Interviewer: The target is a PadR N-terminal domain-containing transcription regulator from Eubacteriales: MESRFAQQLKKGVLDMVVLRLICERDTYGYELLQELEKKGESFFRLKEGTLYPVLYRLEDNGLIRASWKTGEGRVSPKKYYQITEDGKRVLEEYQEIWERFSACVDRLCGEEGK

The starting antibody Fv has these heavy and light chains: VH: QVQLQESGPGLVKPSETLSLTCTVSGFSVSGQKWHWVRQAPGKGLEWLGVIQTLLKPKYNTPFTSRLTISVDTSKNQFSLKLSSVTAADTAVYYCARHARGAFDHWGQGTLVTVSS VL: EIVLTQSPDFQSVTPKEKVTITCRASQSVTDLFHWYQQKPDQSPKLLIKHISTLESGIPSRFSGSGSGTDFTLTINSLEAEDAATYYCQQILRSRATFGQGTKLEIK

Predicted starting complex, target first:
Amino acid sequence: MESRFAQQLKKGVLDMVVLRLICERDTYGYELLQELEKKGESFFRLKEGTLYPVLYRLEDNGLIRASWKTGEGRVSPKKYYQITEDGKRVLEEYQEIWERFSACVDRLCGEEGK
Amino acid sequence: QVQLQESGPGLVKPSETLSLTCTVSGFSVSGQKWHWVRQAPGKGLEWLGVIQTLLKPKYNTPFTSRLTISVDTSKNQFSLKLSSVTAADTAVYYCARHARGAFDHWGQGTLVTVSS
Amino acid sequence: EIVLTQSPDFQSVTPKEKVTITCRASQSVTDLFHWYQQKPDQSPKLLIKHISTLESGIPSRFSGSGSGTDFTLTINSLEAEDAATYYCQQILRSRATFGQGTKLEIK
Repeated sequence: MESRFAQQLKKGVLDMVVLRLICERDTYGYELLQELEKKGESFFRLKEGTLYPVLYRLEDNGLIRASWKTGEGRVSPKKYYQITEDGKRVLEEYQEIWERFSACVDRLCGEEGK
Repeated sequence: QVQLQESGPGLVKPSETLSLTCTVSGFSVSGQKWHWVRQAPGKGLEWLGVIQTLLKPKYNTPFTSRLTISVDTSKNQFSLKLSSVTAADTAVYYCARHARGAFDHWGQGTLVTVSS
Repeated sequence: EIVLTQSPDFQSVTPKEKVTITCRASQSVTDLFHWYQQKPDQSPKLLIKHISTLESGIPSRFSGSGSGTDFTLTINSLEAEDAATYYCQQILRSRATFGQGTKLEIK
């Protein structure tokens, strides 16, 4: 059972993490779920009900855009997400905030320099 | 064990392009920011620029017209090209890893001399 | 552009003494501010990160402080191995600038 603390931490960073992964390559929802689990191990094992609200928020804010693409043959179209120029700018801002925040937390909790 | 190693020609003729590669081992170049810094003999450190995969690099203002920084994820390397060099570009060139704003790992540095 | 000015440029010091090096920024900077040590013929080494946090393996005689525009590196009992050039750095928006350096020599 995941703690309330762990849930709040994920909520706080999930927009940044999702935006970063879409920046690395255009992707679709299911692939993104798999990539989050792979790179985040079990910590970012998300359900569709958690991920898609993030994608909607990022799209609504103009940080990603969607398009429908098909593979070869009769493969059903998939909704692909790609980062926008605004999204790249926001990602850089989020990453700097995270750098400062995480360093501050480690200092306050006595983990830096160990 | 993260290690960075600069490589490239140690001598470059004036007006030509200085080209260097930083090979990263023990860590992936993807997702992190990577910097180039140089140091002319007897002088201080001069920041050249930074790159992060798939984002636009940032360059120190005097170099914006001459400097290109790129990443090759398949080789786990990032590179620097400085065009139209002069003797003023003679320096030791360092690559460095960005870790929450600090440069926690540096290459050993490589001297590039610009001379005919 | 943010300019960092260190003081002094050079200092000749006796072992066991306290050394203070200052760095002043031309405008306010964030806590993305760091100190590096460079010994002769070596690469720079991260000494203190985020104003006051010692990098792993750095002796406790080193300390850093400051905020805004004024920052200080202190060595609280100089040892011979501390003879080096020290650089401050700020890196707002991933654009770094370095101070001009402070060279410490042993008397």

Where do they meet?

Designer: On a mostly helical surface. Numbering each chain sequentially, the heavy loops reach target Arg20, Cys23 and Glu24 and a stretch from Lys88 to Glu112. The light chain meets target Glu96, Arg100, Ala103, Glu112 and Gly113. All structures and outcomes here are computed, not measured.

Interviewer: Does heavy p.Gly101Arg improve complementarity at the interface?

Designer: No, predicted binding worsens greatly. This CDR-H3 glycine only grazes target Glu99, and the mutant has no reliable pose. A long side chain may be hard to accommodate here. The starting design remains the incumbent, the best so far, on which each mutant is built.

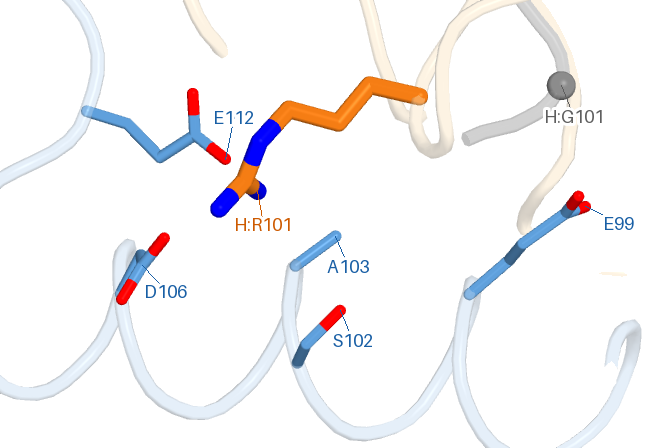
Heavy p.Gly101Arg is overlaid on the earlier pose near target Glu99, Ser102 and Asp106, with the old residue gray, the new orange and the target blue. Each close-up shows one of several predicted models, with close polar atoms joined by dashes; the text follows the consensus of the predictions, so the two can differ.

Interviewer: Is the heavy p.Leu55Val mutant predicted to bind more strongly?

Designer: No, it is predicted to bind far more weakly. The CDR-H2 leucine rests against target Cys23 and Lys88, while the mutant cannot be placed with confidence. Valine is also hydrophobic, but perhaps too short to fill that space.

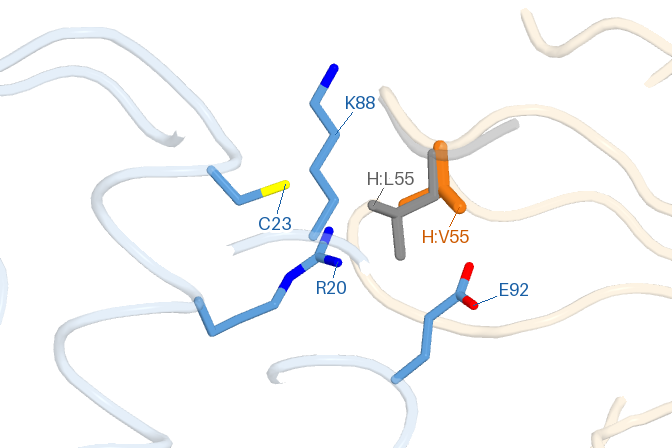
Heavy p.Leu55Val is overlaid on the earlier pose beside target Arg20, Cys23, Lys88 and Glu92.

Interviewer: Does light p.Arg93Asn help or hurt?

Designer: It helps predicted binding, giving a new incumbent. The CDR-L3 arginine hydrogen-bonds through its backbone to target Glu96, which asparagine hardly contacts. Heavy Lys33 switches its salt bridge from target Glu99 to Glu96, and the heavy Gly101 backbone gains a hydrogen bond to target Glu99, so the benefit may be indirect.

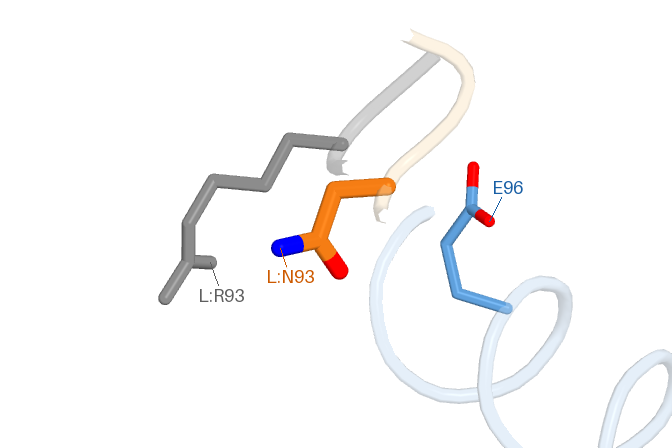
Light p.Arg93Asn is shown with target Glu96.

Interviewer: Does heavy p.Leu55Asp improve the fit?

Designer: No, modelled binding worsens sharply. Packing against target Lys88 gives way to a salt bridge with target Arg20, the pose shifts, and heavy Lys33 loses its bridge. A new charge pair apparently cannot replace leucine's nonpolar bulk.

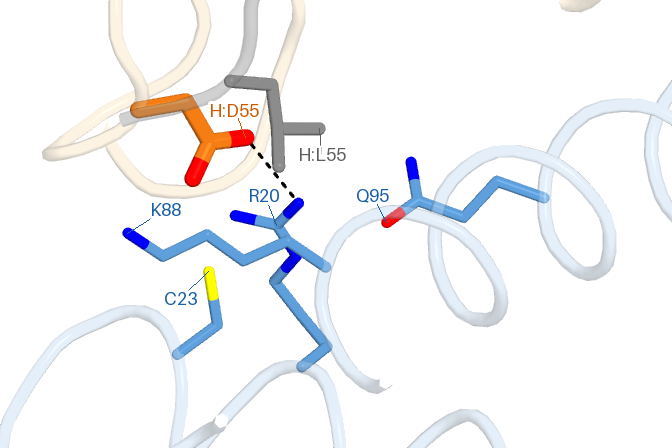
Heavy p.Leu55Asp appears among target Arg20, Cys23, Lys88 and Gln95.

Interviewer: Is light p.Ser52Gly expected to strengthen binding?

Designer: No, predicted binding is comparable, so the incumbent stays. The CDR-L2 serine skims target Arg107 and Glu112. Glycine makes a backbone-to-backbone hydrogen bond with target Gly113, without evident benefit.

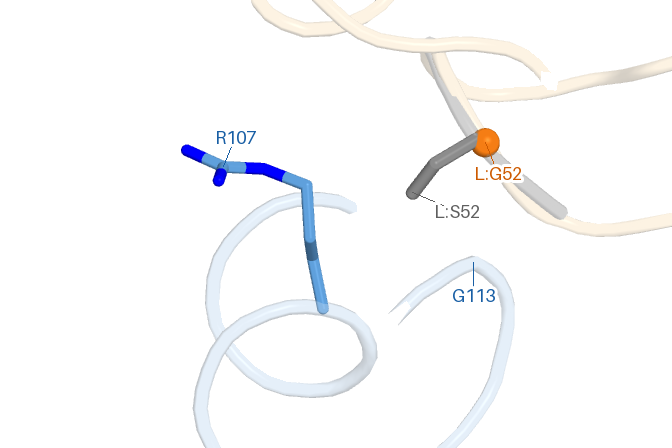
Light p.Ser52Gly is drawn with target Arg107 and Gly113.

Interviewer: Do heavy p.Leu55Ala and light p.Ser94Tyr together help or hurt?

Designer: They hurt badly in the prediction. The leucine lies against target Lys88, and the CDR-L3 serine hydrogen-bonds to target Glu96 through both backbone and side chain. The mutant has no dependable pose, and either substitution could be responsible.

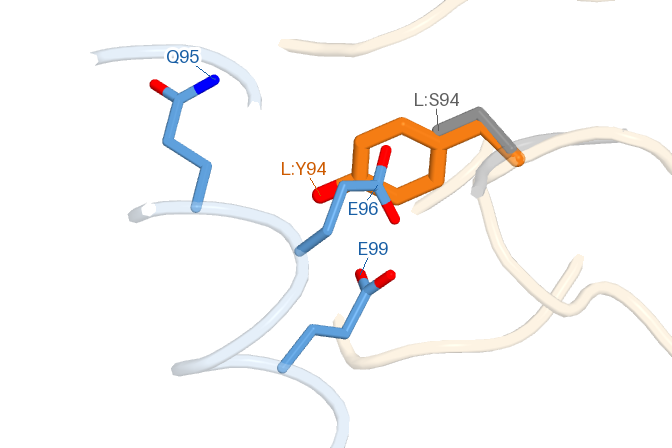
Light p.Ser94Tyr is overlaid on the earlier pose near target Gln95, Glu96 and Glu99.

Interviewer: Does heavy p.Gly101Arg with light p.His50Tyr improve complementarity?

Designer: No, computed binding is far worse. In the incumbent, the glycine backbone bonds to target Glu99 and the CDR-L2 histidine sits against target Ala103. No convincing pose emerges with both enlarged. Crowding is plausible, though tyrosine's own effect is unknown.

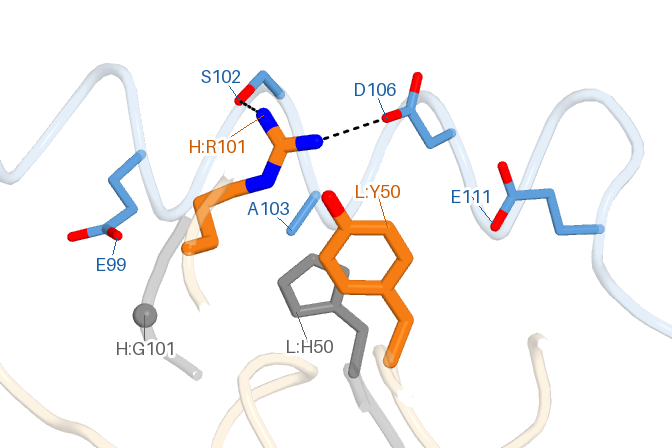
Heavy p.Gly101Arg and light p.His50Tyr appear with target Glu99, Ser102, Ala103 and Asp106.

Interviewer: Is heavy p.Gln52His plus heavy p.Arg100Tyr predicted to bind more strongly?

Designer: No, the prediction is for much weaker binding. The CDR-H2 glutamine hydrogen-bonds to target Gln95, while the CDR-H3 arginine hydrogen-bonds to target Ser102 and forms a salt bridge with target Asp106. The mutant's placement is uncertain. Tyrosine cannot supply that charge, but the two effects cannot be separated.

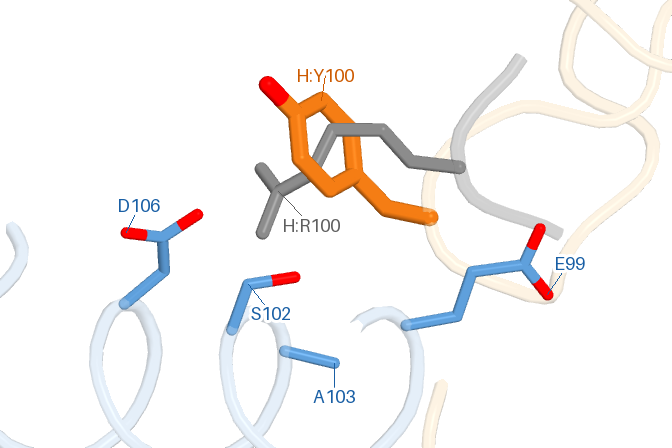
Heavy p.Arg100Tyr is shown beside target Glu99, Ser102, Ala103 and Asp106.

Interviewer: Does light p.Thr30Arg help or hurt?

Designer: It hurts predicted binding severely. The CDR-L1 threonine leans on target Arg100, and the mutant yields no trustworthy pose. Repulsion between the two arginines is a likely reason.

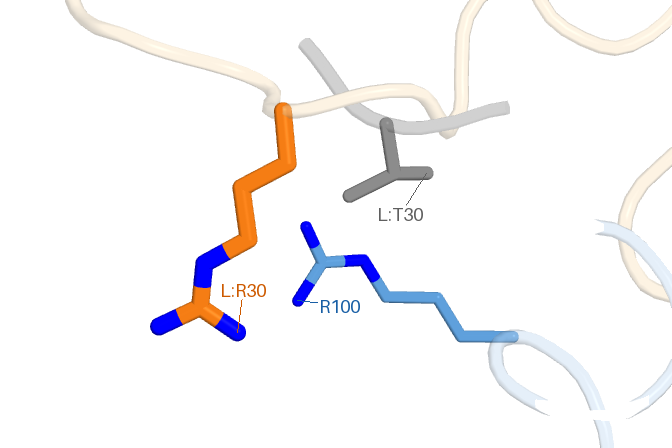
Light p.Thr30Arg is drawn with target Arg100.

Interviewer: Does light p.Leu32Tyr make the surfaces fit better?

Designer: No, modelled binding worsens greatly. The CDR-L1 leucine packs against target Glu99 and Arg100. Tyrosine keeps only the latter contact, adding a hydrogen bond to that residue's backbone. Light Asp31 loses its packing against target Cys104, and light Ser94 its backbone bond to target Glu96. The ring may unsettle its neighbours, though gains elsewhere leave the explanation incomplete.

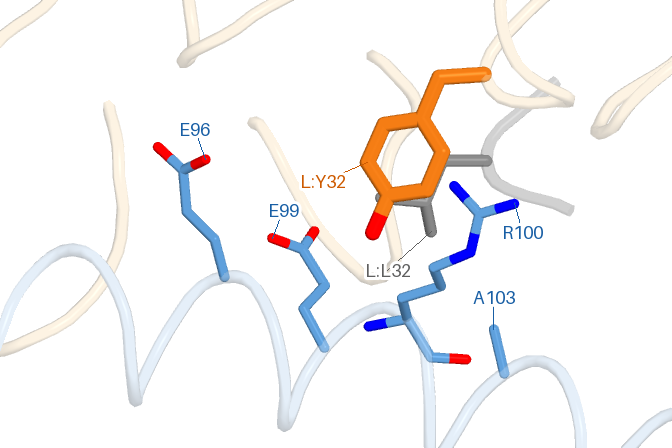
Light p.Leu32Tyr appears among target Glu96, Glu99, Arg100 and Ala103.

Interviewer: Is the heavy p.Leu54Gly mutant expected to bind more strongly?

Designer: Yes, it is predicted to, and it becomes the incumbent. The leucine packs against target Cys23 and Glu24, whereas glycine scarcely meets the target. However, the backbones of heavy Gly31 and heavy Thr53 gain hydrogen bonds to target Glu24 and Arg20, respectively. Glycine may let CDR-H2 settle more closely, outweighing the salt bridges lost by heavy Lys33 and heavy Lys58.

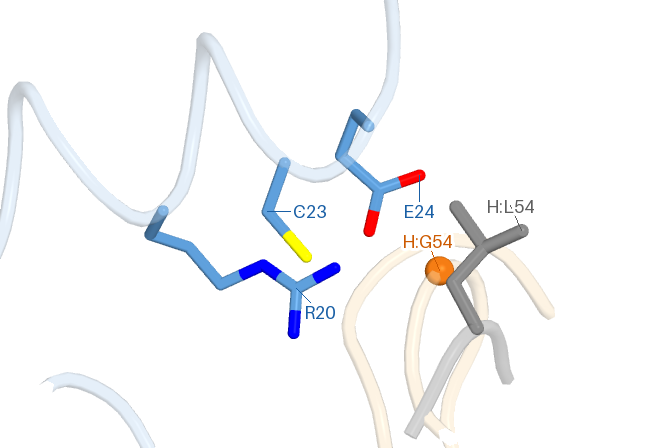
Heavy p.Leu54Gly is shown with target Arg20, Cys23 and Glu24.

Interviewer: Do heavy p.Ser30Arg and heavy p.Gln52Thr help or hurt?

Designer: Together they hurt computed binding greatly. The CDR-H1 serine just brushes target Glu24, while arginine brings a like charge near target Arg25. Threonine gives up glutamine's packing against target Arg20 and its hydrogen bond to target Gln95. Either change could explain the loss.

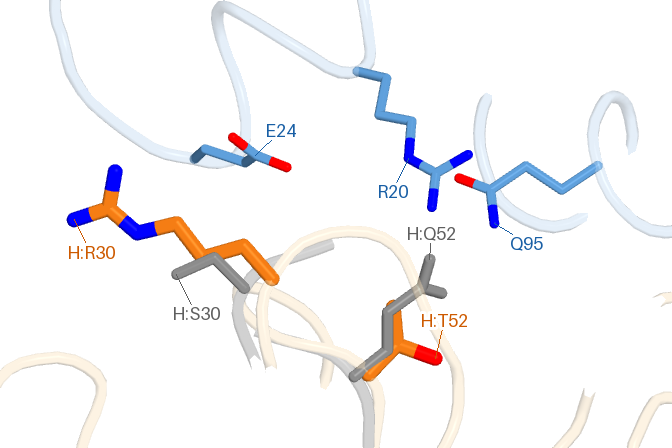
Heavy p.Ser30Arg and heavy p.Gln52Thr appear with target Arg20, Glu24 and Gln95.

Interviewer: Does light p.Thr30Glu with light p.Asn93Asp improve complementarity?

Designer: No, predicted binding is about unchanged, and neither is kept. Glutamate retains threonine's packing against target Arg100 and adds a salt bridge. The asparagine backbone bonds to target Glu96 in this incumbent, whereas aspartate puts a negative charge beside that acid. Attraction and repulsion may cancel.

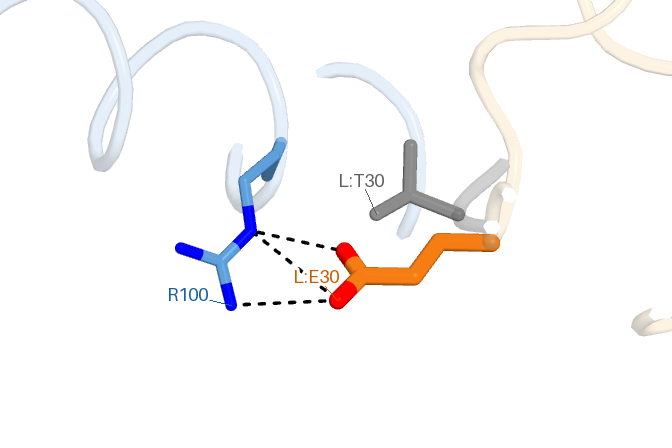
Light p.Thr30Glu is drawn beside target Arg100.

Interviewer: On this incumbent, is heavy p.Gly101Arg predicted to strengthen binding?

Designer: No, it is expected to weaken it greatly. Where glycine only grazes target Glu99, arginine packs against target Glu99, Ser102 and Ala103, hydrogen-bonds to that serine and pairs with target Asp106. But heavy Arg100 loses its hydrogen bonds and packing with target Ser102. The newcomer seems to compete with its neighbour.

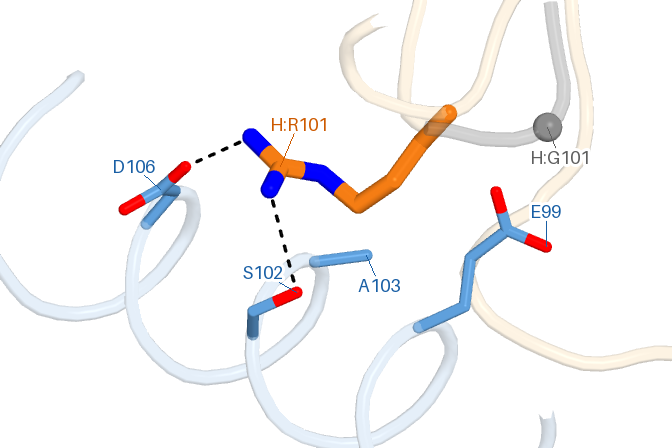
Heavy p.Gly101Arg is shown among target Glu99, Ser102, Ala103 and Asp106.

Interviewer: Do light p.Thr30Asp and light p.Asp31Ile help or hurt?

Designer: They help predicted binding, and both are kept. Light Asp30 adds a salt bridge to the existing packing against target Arg100. Light Ile31 trades a salt bridge with target Arg107 for packing against target Ala103, Cys104 and Arg107. Those small residues and arginine's aliphatic stem plausibly suit a hydrophobic partner, though neither substitution can be credited alone.

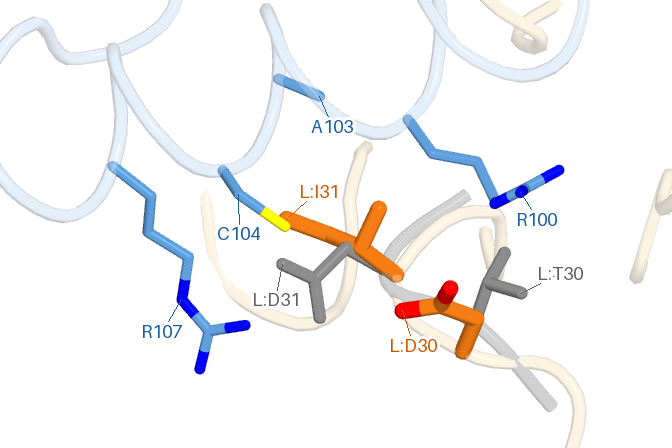
Light p.Thr30Asp and light p.Asp31Ile appear with target Arg100, Ala103, Cys104 and Arg107.

Interviewer: Which design ranks best overall?

Designer: The one carrying heavy p.Leu54Gly with light p.Thr30Asp, p.Asp31Ile and p.Arg93Asn. It is predicted to bind far better than the start, with a confidently modelled interface. Its chains are: VH: QVQLQESGPGLVKPSETLSLTCTVSGFSVSGQKWHWVRQAPGKGLEWLGVIQTGLKPKYNTPFTSRLTISVDTSKNQFSLKLSSVTAADTAVYYCARHARGAFDHWGQGTLVTVSS VL: EIVLTQSPDFQSVTPKEKVTITCRASQSVDILFHWYQQKPDQSPKLLIKHISTLESGIPSRFSGSGSGTDFTLTINSLEAEDAATYYCQQILNSRATFGQGTKLEIK

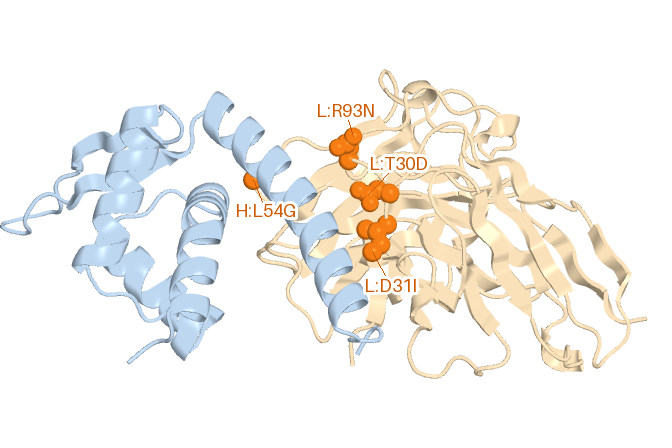
The whole complex shows the target in pale blue, the binder in pale orange and the side chains that differ from the start as orange spheres.

Interviewer: What does this target want from a binder?

Designer: On the heavy chain, the predictions favor leucine at 55 against target Cys23, Lys88 and Glu92, with glycine at 54. Polar heavy Gln52 and Thr53 share hydrogen bonds to target Arg20, Glu24 and Gln95. Heavy Lys33 pairs with target Glu96, heavy His98 and Gly101 bond to target Glu99, and heavy Arg100 holds target Ser102 and Asp106.

On the light chain, they favor an acid at 30 facing target Arg100, combined with a hydrophobic residue at 31 over target Ala103 and Cys104. Light Leu32 supplies packing, neutral asparagine suits light 93, and light Ser94 bonds to target Glu96.

They disfavor shorter side chains at heavy 55, arginine at heavy 101 or light 30, and tyrosine at light 32. An added salt bridge or hydrogen bond is not enough in itself, particularly when neighbouring residues lose their contacts.